Substitutions in a nanobody against a DUF4440 domain-containing protein

The target was a DUF4440 domain-containing protein from Pseudomonadota.

Target sequence: MDLAAHLLDLETQLHRQDVRADGIALRRLIAEDFFEFGVSGTVWTREAVIEALRGEAFSMREVSDFRLTLLADDVALVTYRGHRVATPHRPSSDSLRSSIWRLREGRWQMQFHQGTPLL

Starting nanobody, numbered sequentially rather than by an antibody scheme: QVQLVESGGGLVQAGGSLRLSCGASGTDVSRNVFGWYRQASGKQRELVASITFRGFTEYADSVKGRFTISRDNAKNTVYLQMNSLKPEDTAVYYCKAQKVIDNRLKAYWGQGTQVTVSS

Folding the sequences together gives this model.
């Protein structure tokens, strides 16, 4: 499996309901020094994101326009358009997404994520 | 050149079942993310089910528990088993494949198959 397919798989694992409910799985995917600029303007640390995901109602997500840019042998920029499917409690939304993935000790983990709303 | 051909649509009574097939050529189904979409007359196309490279599945709330997406790598085919069909499931159903090529996600669509559910 090439790196782009691997990182697409890792990025989309974070969209899965079972993974978002599993703190062990999330800590394997998200680096300890992770932070995120959320679409609401909130700055999230890894532990804050894991807690927020536990409380969030699930909705299906679609990825389009995915692109990998390898910035260094151990640093990857992932960009894509994300679509969150509407639920009875939340309307659908679209955003542009970016993630920095780092390879450390043989494992890729997300170090940074940012969403930009398309409203 | 990736080609997707849907089949298995038709007319069925409410409460009935139907299985759609998406036959792929020019790619292995195991190397693609697949989605089934539907478009009812006058409405936007919507994602109803997806399956990843690794075989993980997701469903829209409107079809959860009634529809099952699956794949058969030997036949190079993706299926949508639709049970307990309702008149509101009436739509043209499309399969979509997405494959990573040159660090980008490329999308391919089938031509669609009509499903009509009568009361």

All structures and binding outcomes described here were predicted by computation, and none was measured in an assay.

The first candidate put leucine in place of Gln98 in the binder's CDR3, where glutamine had hydrogen-bonded to the backbone of target Val63. With the starting design as the baseline, the substitution lowered predicted affinity. Leucine only grazed Val63. Its side chain cannot form hydrogen bonds, so the loss probably came from leaving that backbone group without its partner. The starting sequence remained the working design.

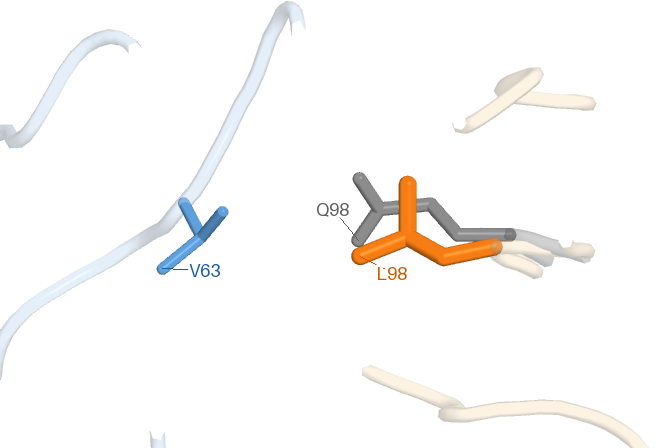
Leucine in place of binder Gln98 beside target Val63, with the old side chain in gray, the new one in orange and the target residue in blue. In every panel, a dashed line is a polar contact in that particular model; the text goes by what most predictions agree on, which may be fewer bonds.

The second candidate put glutamine in place of Asn103 in CDR3. The asparagine had rested against target Ala4 and Leu68, with a backbone-to-backbone hydrogen bond to Leu68. The substitution made the nanobody bind worse in the prediction and was dropped. Glutamine kept all of those contacts, so they did not explain the decline.

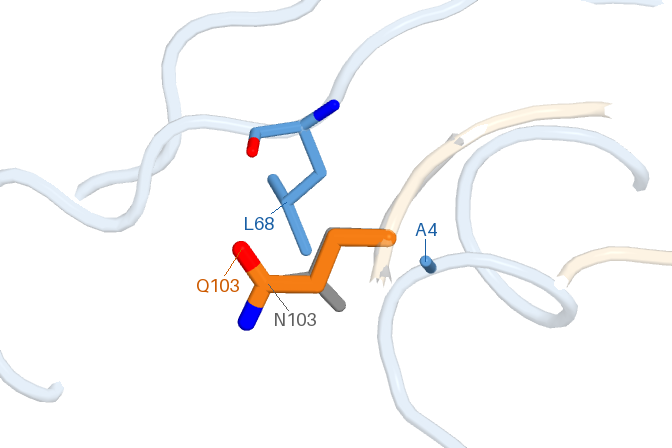
Glutamine in place of binder Asn103, with target Ala4 and Leu68.

The third candidate tried glutamate in place of the same Asn103, the neighbor of target Ala4 and Leu68. The short version: likely worse binding. The nanobody could not be placed reliably on the target, leaving no new contacts to read. A negative charge may have been poorly suited to those two nonpolar neighbors. Asparagine stayed.

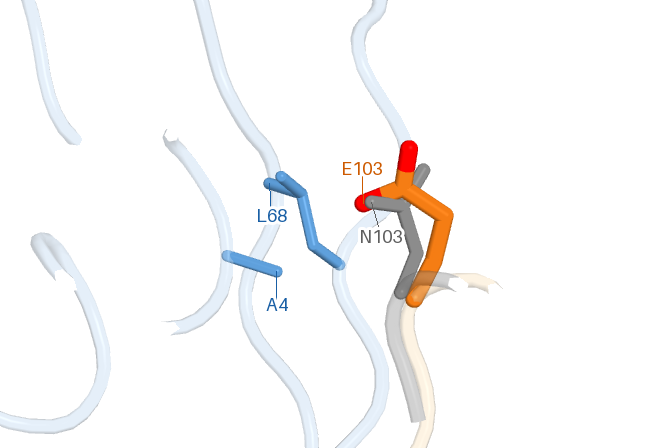
Glutamate in place of binder Asn103, with target Ala4 and Leu68.

The fourth candidate combined asparagine in place of Glu58 in CDR2 with isoleucine in place of Asn103. Binder Glu58 had leaned on target Phe58, and Asn103 on target Ala4 and Leu68. Against the working design, the pair sharply lowered predicted affinity, and neither was kept. No dependable binding arrangement emerged, and this candidate alone could not show which substitution was responsible.

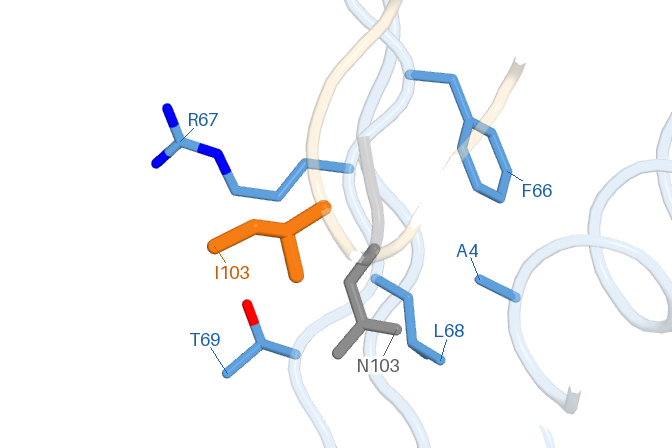
Isoleucine in place of binder Asn103, overlaid on the earlier design's pose, with target Ala4, Phe66, Arg67, Leu68 and Thr69.

The fifth candidate put serine in place of Arg54, a CDR2 residue that had lain against target Asp9 and formed a salt bridge with it. The nanobody was predicted to bind about as well as before, and the working design stayed unchanged. Serine hardly reached Asp9, while binder Phe56 gained a contact with target Asp18. Either that gain offset the loss, or the salt bridge had contributed little, as is common for charge pairs exposed to water.

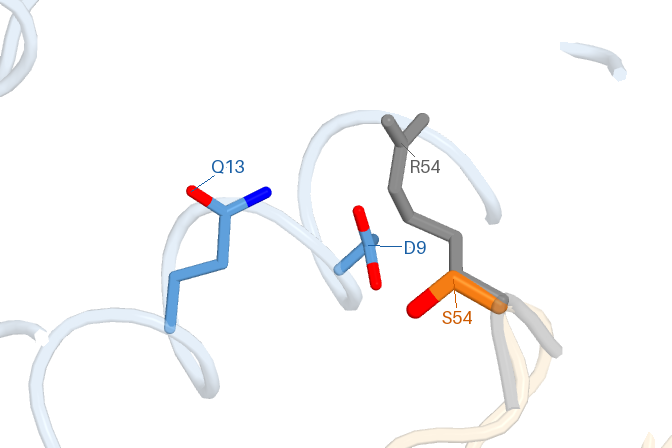
Serine in place of binder Arg54, with target Asp9 and Gln13.

The sixth candidate carried isoleucine in place of Phe53 and tyrosine in place of Glu58, both in CDR2. Phe53 had covered Ala5 and Leu8 on the target's N-terminal helix, and Glu58 had touched target Phe58. In short, binding was likely much worse, and the pair was discarded. The complex was too uncertain to inspect. Branching at position 53 or added bulk at position 58 could have spoiled the fit, but the two effects were not separable.

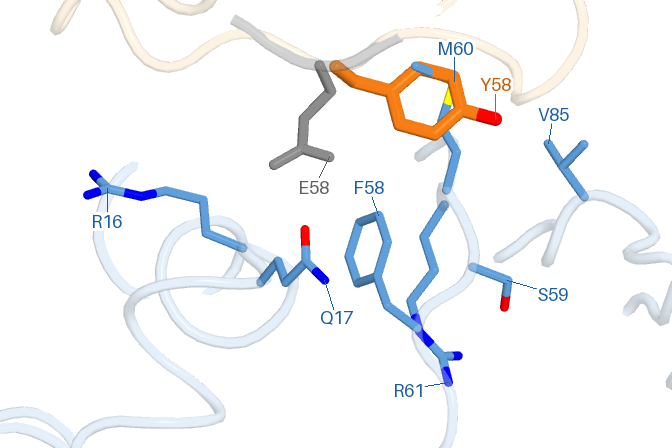
Tyrosine in place of binder Glu58, overlaid on the earlier design's pose, with target residues including Arg16, Phe58, Met60 and Arg61.

The seventh candidate put histidine in place of Phe56 in CDR2, whose ring had rested on target Arg16. With the working design as the baseline, this raised predicted affinity. Histidine kept the contact with Arg16 and added a hydrogen bond to it, while binder Leu105 traded its contact with target Leu8 for one with Val63. The likely advantage was a ring that could both lie against arginine and accept a hydrogen bond from it. His56 entered the working design.

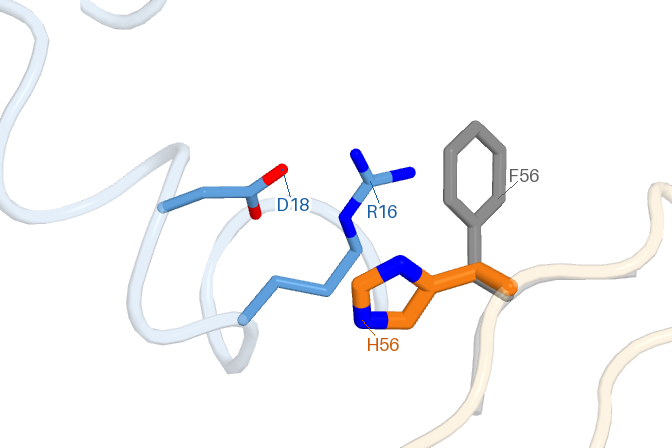
Histidine in place of binder Phe56, with target Arg16 and Asp18.

The eighth candidate put isoleucine in place of Val100 in CDR3, which had touched Ala4 and Ala5 on the target helix. The substitution made the nanobody bind better in the model. Isoleucine held both alanines and also reached target Phe66, suggesting that its extra carbon filled nonpolar space beside the helix. Elsewhere, binder Phe53 settled against target Ala5, and binder Leu105 returned from target Val63 to Leu8. Binder Glu58 lost its contact with target Phe58. Ile100 was carried forward.

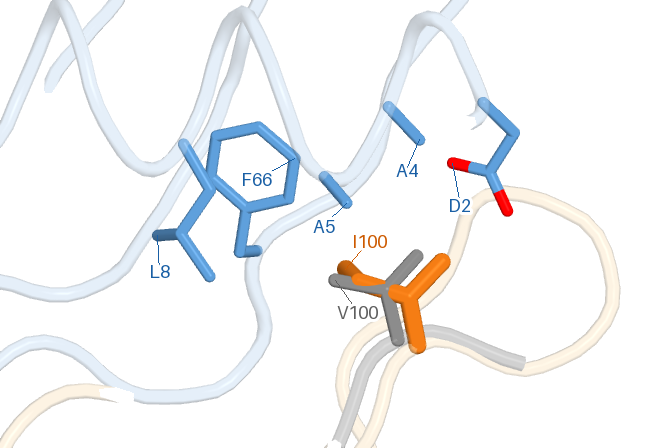
Isoleucine in place of binder Val100, with target Asp2, Ala4, Ala5, Leu8 and Phe66.

The ninth candidate combined lysine in place of Arg54 with glutamine in place of Glu58. Arg54 had been salt-bridged to target Asp9, and Glu58 by then lay against target Met60. The short version for the pair: likely better binding. Lysine preserved the salt bridge, and glutamine stayed on Met60 while hydrogen-bonding to the backbone of target Arg61. Binder Lys96 gained a salt bridge with target Glu62, and the hydrogen bond from binder His56 to target Arg16, which varied between models, reappeared. An amide can donate a hydrogen bond where a carboxylate cannot, which may have helped, though neither substitution was tested alone. Both joined the working design.

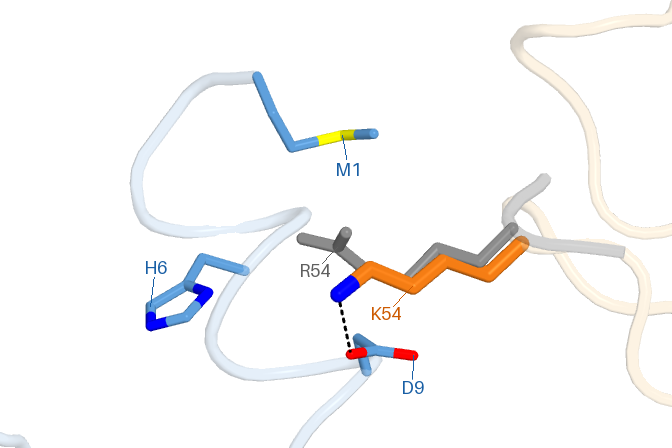
Lysine in place of binder Arg54, with target Met1, His6 and Asp9.

The tenth candidate put tyrosine in place of Lys54, the salt-bridge partner of target Asp9. Relative to the working design, this lowered predicted affinity, so lysine stayed. Tyrosine still touched Asp9 but could not pair with its charge. Since serine had earlier given up the same bridge at no evident cost, the bulk of the ring may also have mattered.

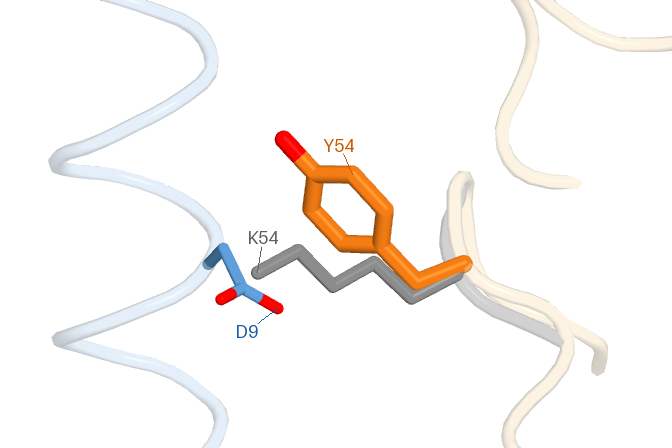
Tyrosine in place of binder Lys54, with target Asp9.

The eleventh candidate put serine in place of Phe53, which had sat on target Ala5 and Leu8. The substitution made the nanobody a weaker predicted binder and was set aside. Serine held no consistent contact with the target, probably because it was too short and polar to cover this nonpolar face of the helix.

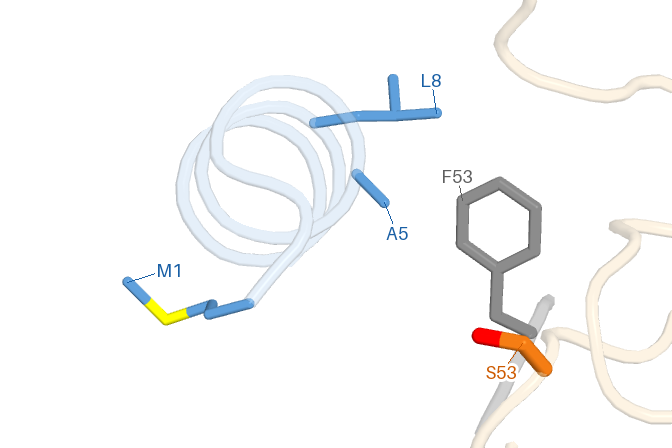
Serine in place of binder Phe53, with target Met1, Ala5 and Leu8.

The twelfth candidate put isoleucine in place of Asn103, this time alone, where asparagine had contacted target Ala4 and Leu68. In brief, binding was likely far worse. The backbone hydrogen bond to Leu68 survived, but the packing against both target residues disappeared. With glutamine and glutamate also unfavorable, one plausible reading was that the loop needed a compact polar residue able to adopt the turn conformations that asparagine readily takes. This substitution might also have accounted for much of the fourth candidate's loss. Asn103 was retained.

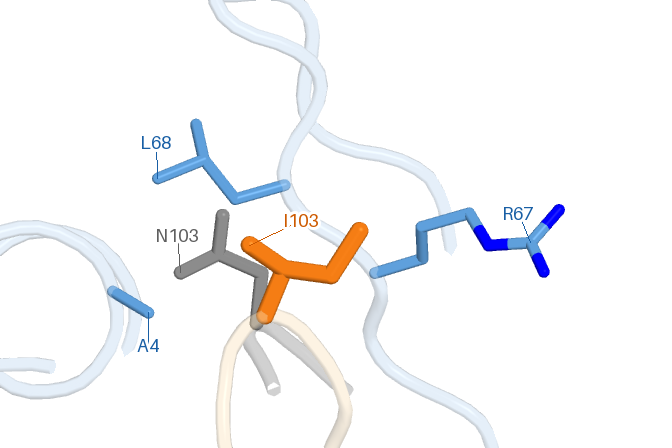
Isoleucine in place of binder Asn103, with target Ala4, Arg67 and Leu68.

The thirteenth candidate put isoleucine in place of Leu105 in CDR3. Leucine had nestled against target Leu8 and Phe66, its backbone hydrogen-bonded to that of Phe66. With the working design as the baseline, the substitution greatly lowered predicted affinity and was not kept. Isoleucine had the same partners and the same hydrogen bond, so the contacts offered no explanation. Moving the branch closer to the backbone may have strained the fit.

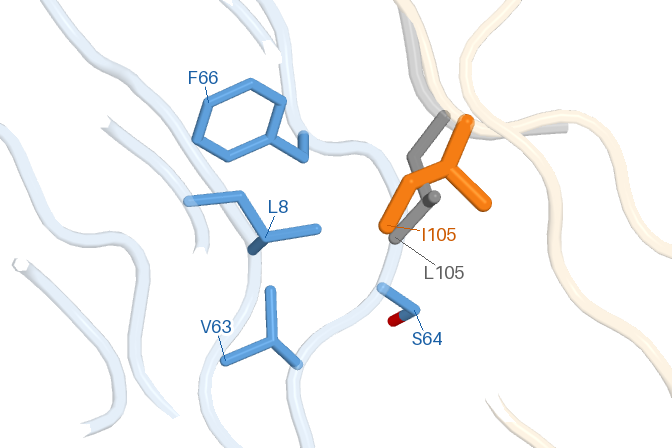
Isoleucine in place of binder Leu105, with target Leu8, Val63, Ser64 and Phe66.

The fourteenth candidate tried arginine in place of Leu105, at the same site against target Leu8 and Phe66. This made the nanobody bind far worse in the prediction, and leucine stayed. No trustworthy placement on the target was found. A long, charged side chain was presumably hard to accommodate in a hydrophobic site that had already disfavored an isomer of leucine.

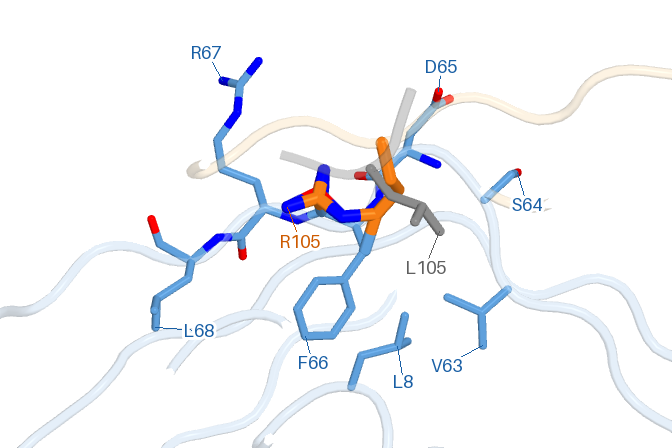
Arginine in place of binder Leu105, with target Leu8 and the stretch from Val63 to Leu68.

The fifteenth candidate carried methionine in place of Phe53 and lysine in place of Tyr59, both in CDR2. Phe53 had lain on target Ala5 and Leu8, whereas Tyr59 had only brushed target Met60. The short version: likely better binding. Methionine made only light contact with Ala5 and Leu8, lysine skimmed target Phe58 and Met60, and binder Gln58 gained packing against target Phe58. The faint contacts of the new side chains did not explain the improvement. A small adjustment of CDR2 might have contributed, but neither substitution could be credited separately. Both were taken into the working design.

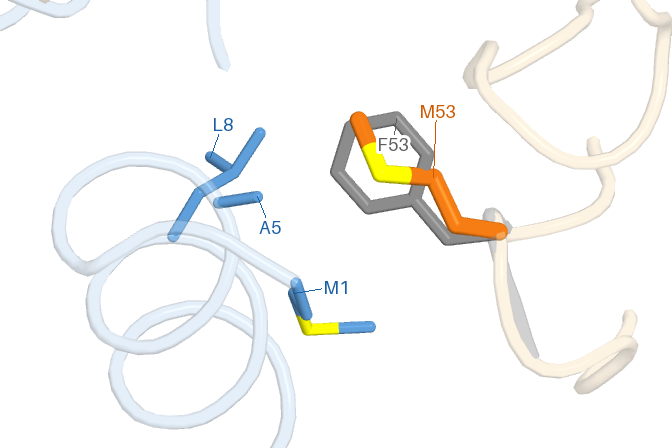
Methionine in place of binder Phe53, with target Met1, Ala5 and Leu8.

The sixteenth candidate combined arginine in place of Lys96 with valine in place of Leu105, both in CDR3. Lys96 had formed a salt bridge with target Glu62, and Leu105 by then touched target Leu8, Val63 and Phe66. Compared with the working design, the pair lowered predicted affinity by a wide margin and was dropped. Arginine kept the salt bridge. Valine kept the packing and backbone bond with Phe66 but lost Leu8 and Val63, and binder Gln58 came away from target Phe58. An underfilled site at position 105 was a plausible cause, although a cost from arginine could not be excluded.

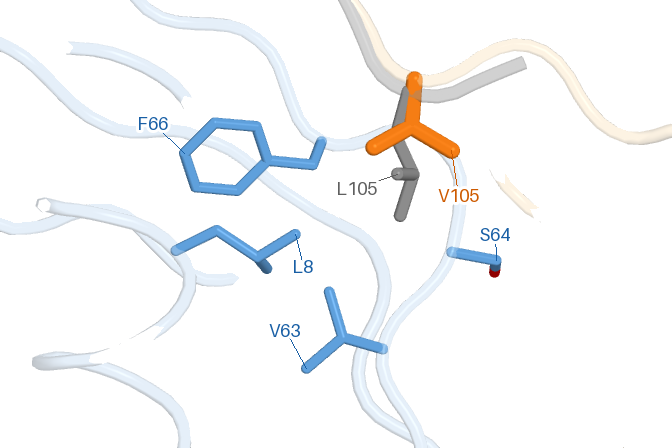
Valine in place of binder Leu105, with target Leu8, Val63, Ser64 and Phe66.

The seventeenth candidate put leucine in place of Gln58 and isoleucine in place of Leu105. Gln58 had rested on target Phe58 and Met60, and Leu105 on target Leu8, Val63 and Phe66. Together they made the nanobody bind much worse in the model, and neither was adopted. Its position on the target was too uncertain to assign contacts. Isoleucine at 105 had been very costly alone and may have been enough here, leaving the effect of leucine at 58 unknown.

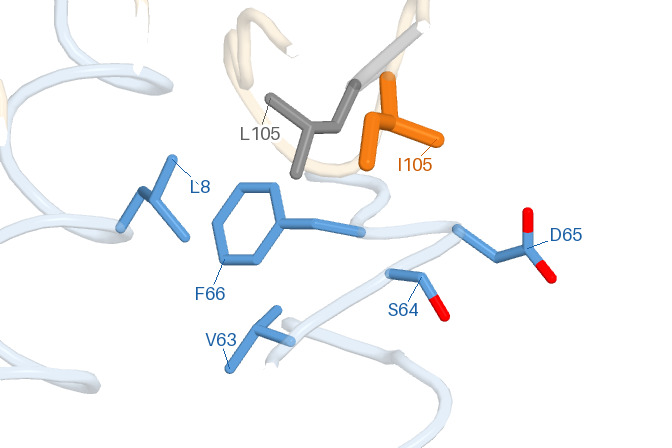
Isoleucine in place of binder Leu105, overlaid on the earlier design's pose, with target Leu8 and Val63 through Phe66.

The best design overall was the fifteenth candidate, which differed from the start by Met53, Lys54, His56, Gln58, Lys59 and Ile100. It was predicted to bind far better than the starting nanobody, and its interface was modelled with confidence.

Final sequence: QVQLVESGGGLVQAGGSLRLSCGASGTDVSRNVFGWYRQASGKQRELVASITMKGHTQKADSVKGRFTISRDNAKNTVYLQMNSLKPEDTAVYYCKAQKIIDNRLKAYWGQGTQVTVSS

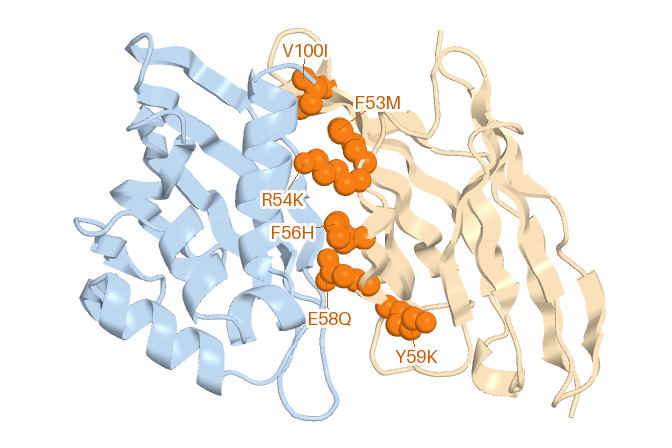
The whole final complex, with the target in pale blue, the binder in pale orange and the side chains that differ from the start as orange spheres.

The predictions favored a binder whose CDR3 closely fitted the nonpolar patch formed by target Ala4, Ala5, Leu8, Val63, Phe66 and Leu68. Binder Leu105 and Asn103 made backbone hydrogen bonds there, to target Phe66 and Leu68 respectively, and every candidate that replaced either fared worse. Position 100 preferred isoleucine to the smaller valine, and position 98 preferred glutamine, which could hydrogen-bond to the target backbone, to leucine.

Around that patch, the predictions favored histidine at binder position 56 for target Arg16. They also favored lysine at 54 by target Asp9 together with neutral glutamine at 58 by target Phe58 and Met60, although serine matched arginine at 54. Position 53 did best with a sizable nonpolar side chain, either phenylalanine or, paired with Lys59, methionine. Binder Tyr37 and Lys96 supplied polar partners for target Glu62, and binder Leu47 lay against target Met60, Glu62 and Val85. Binder Asp61 touched target Pro88, and binder Arg104 lay against target Arg67 despite their like charges. None of those five binder residues was varied alone, so their importance remained uncertain.

The changes to avoid, on these predictions, were a longer, charged or beta-branched residue at 103, a beta-branched or charged one at 105, loss of the hydrogen bond at 98, serine at 53 and tyrosine at 54. At 103 and 105, even close chemical relatives that kept the same contacts were predicted to bind less well.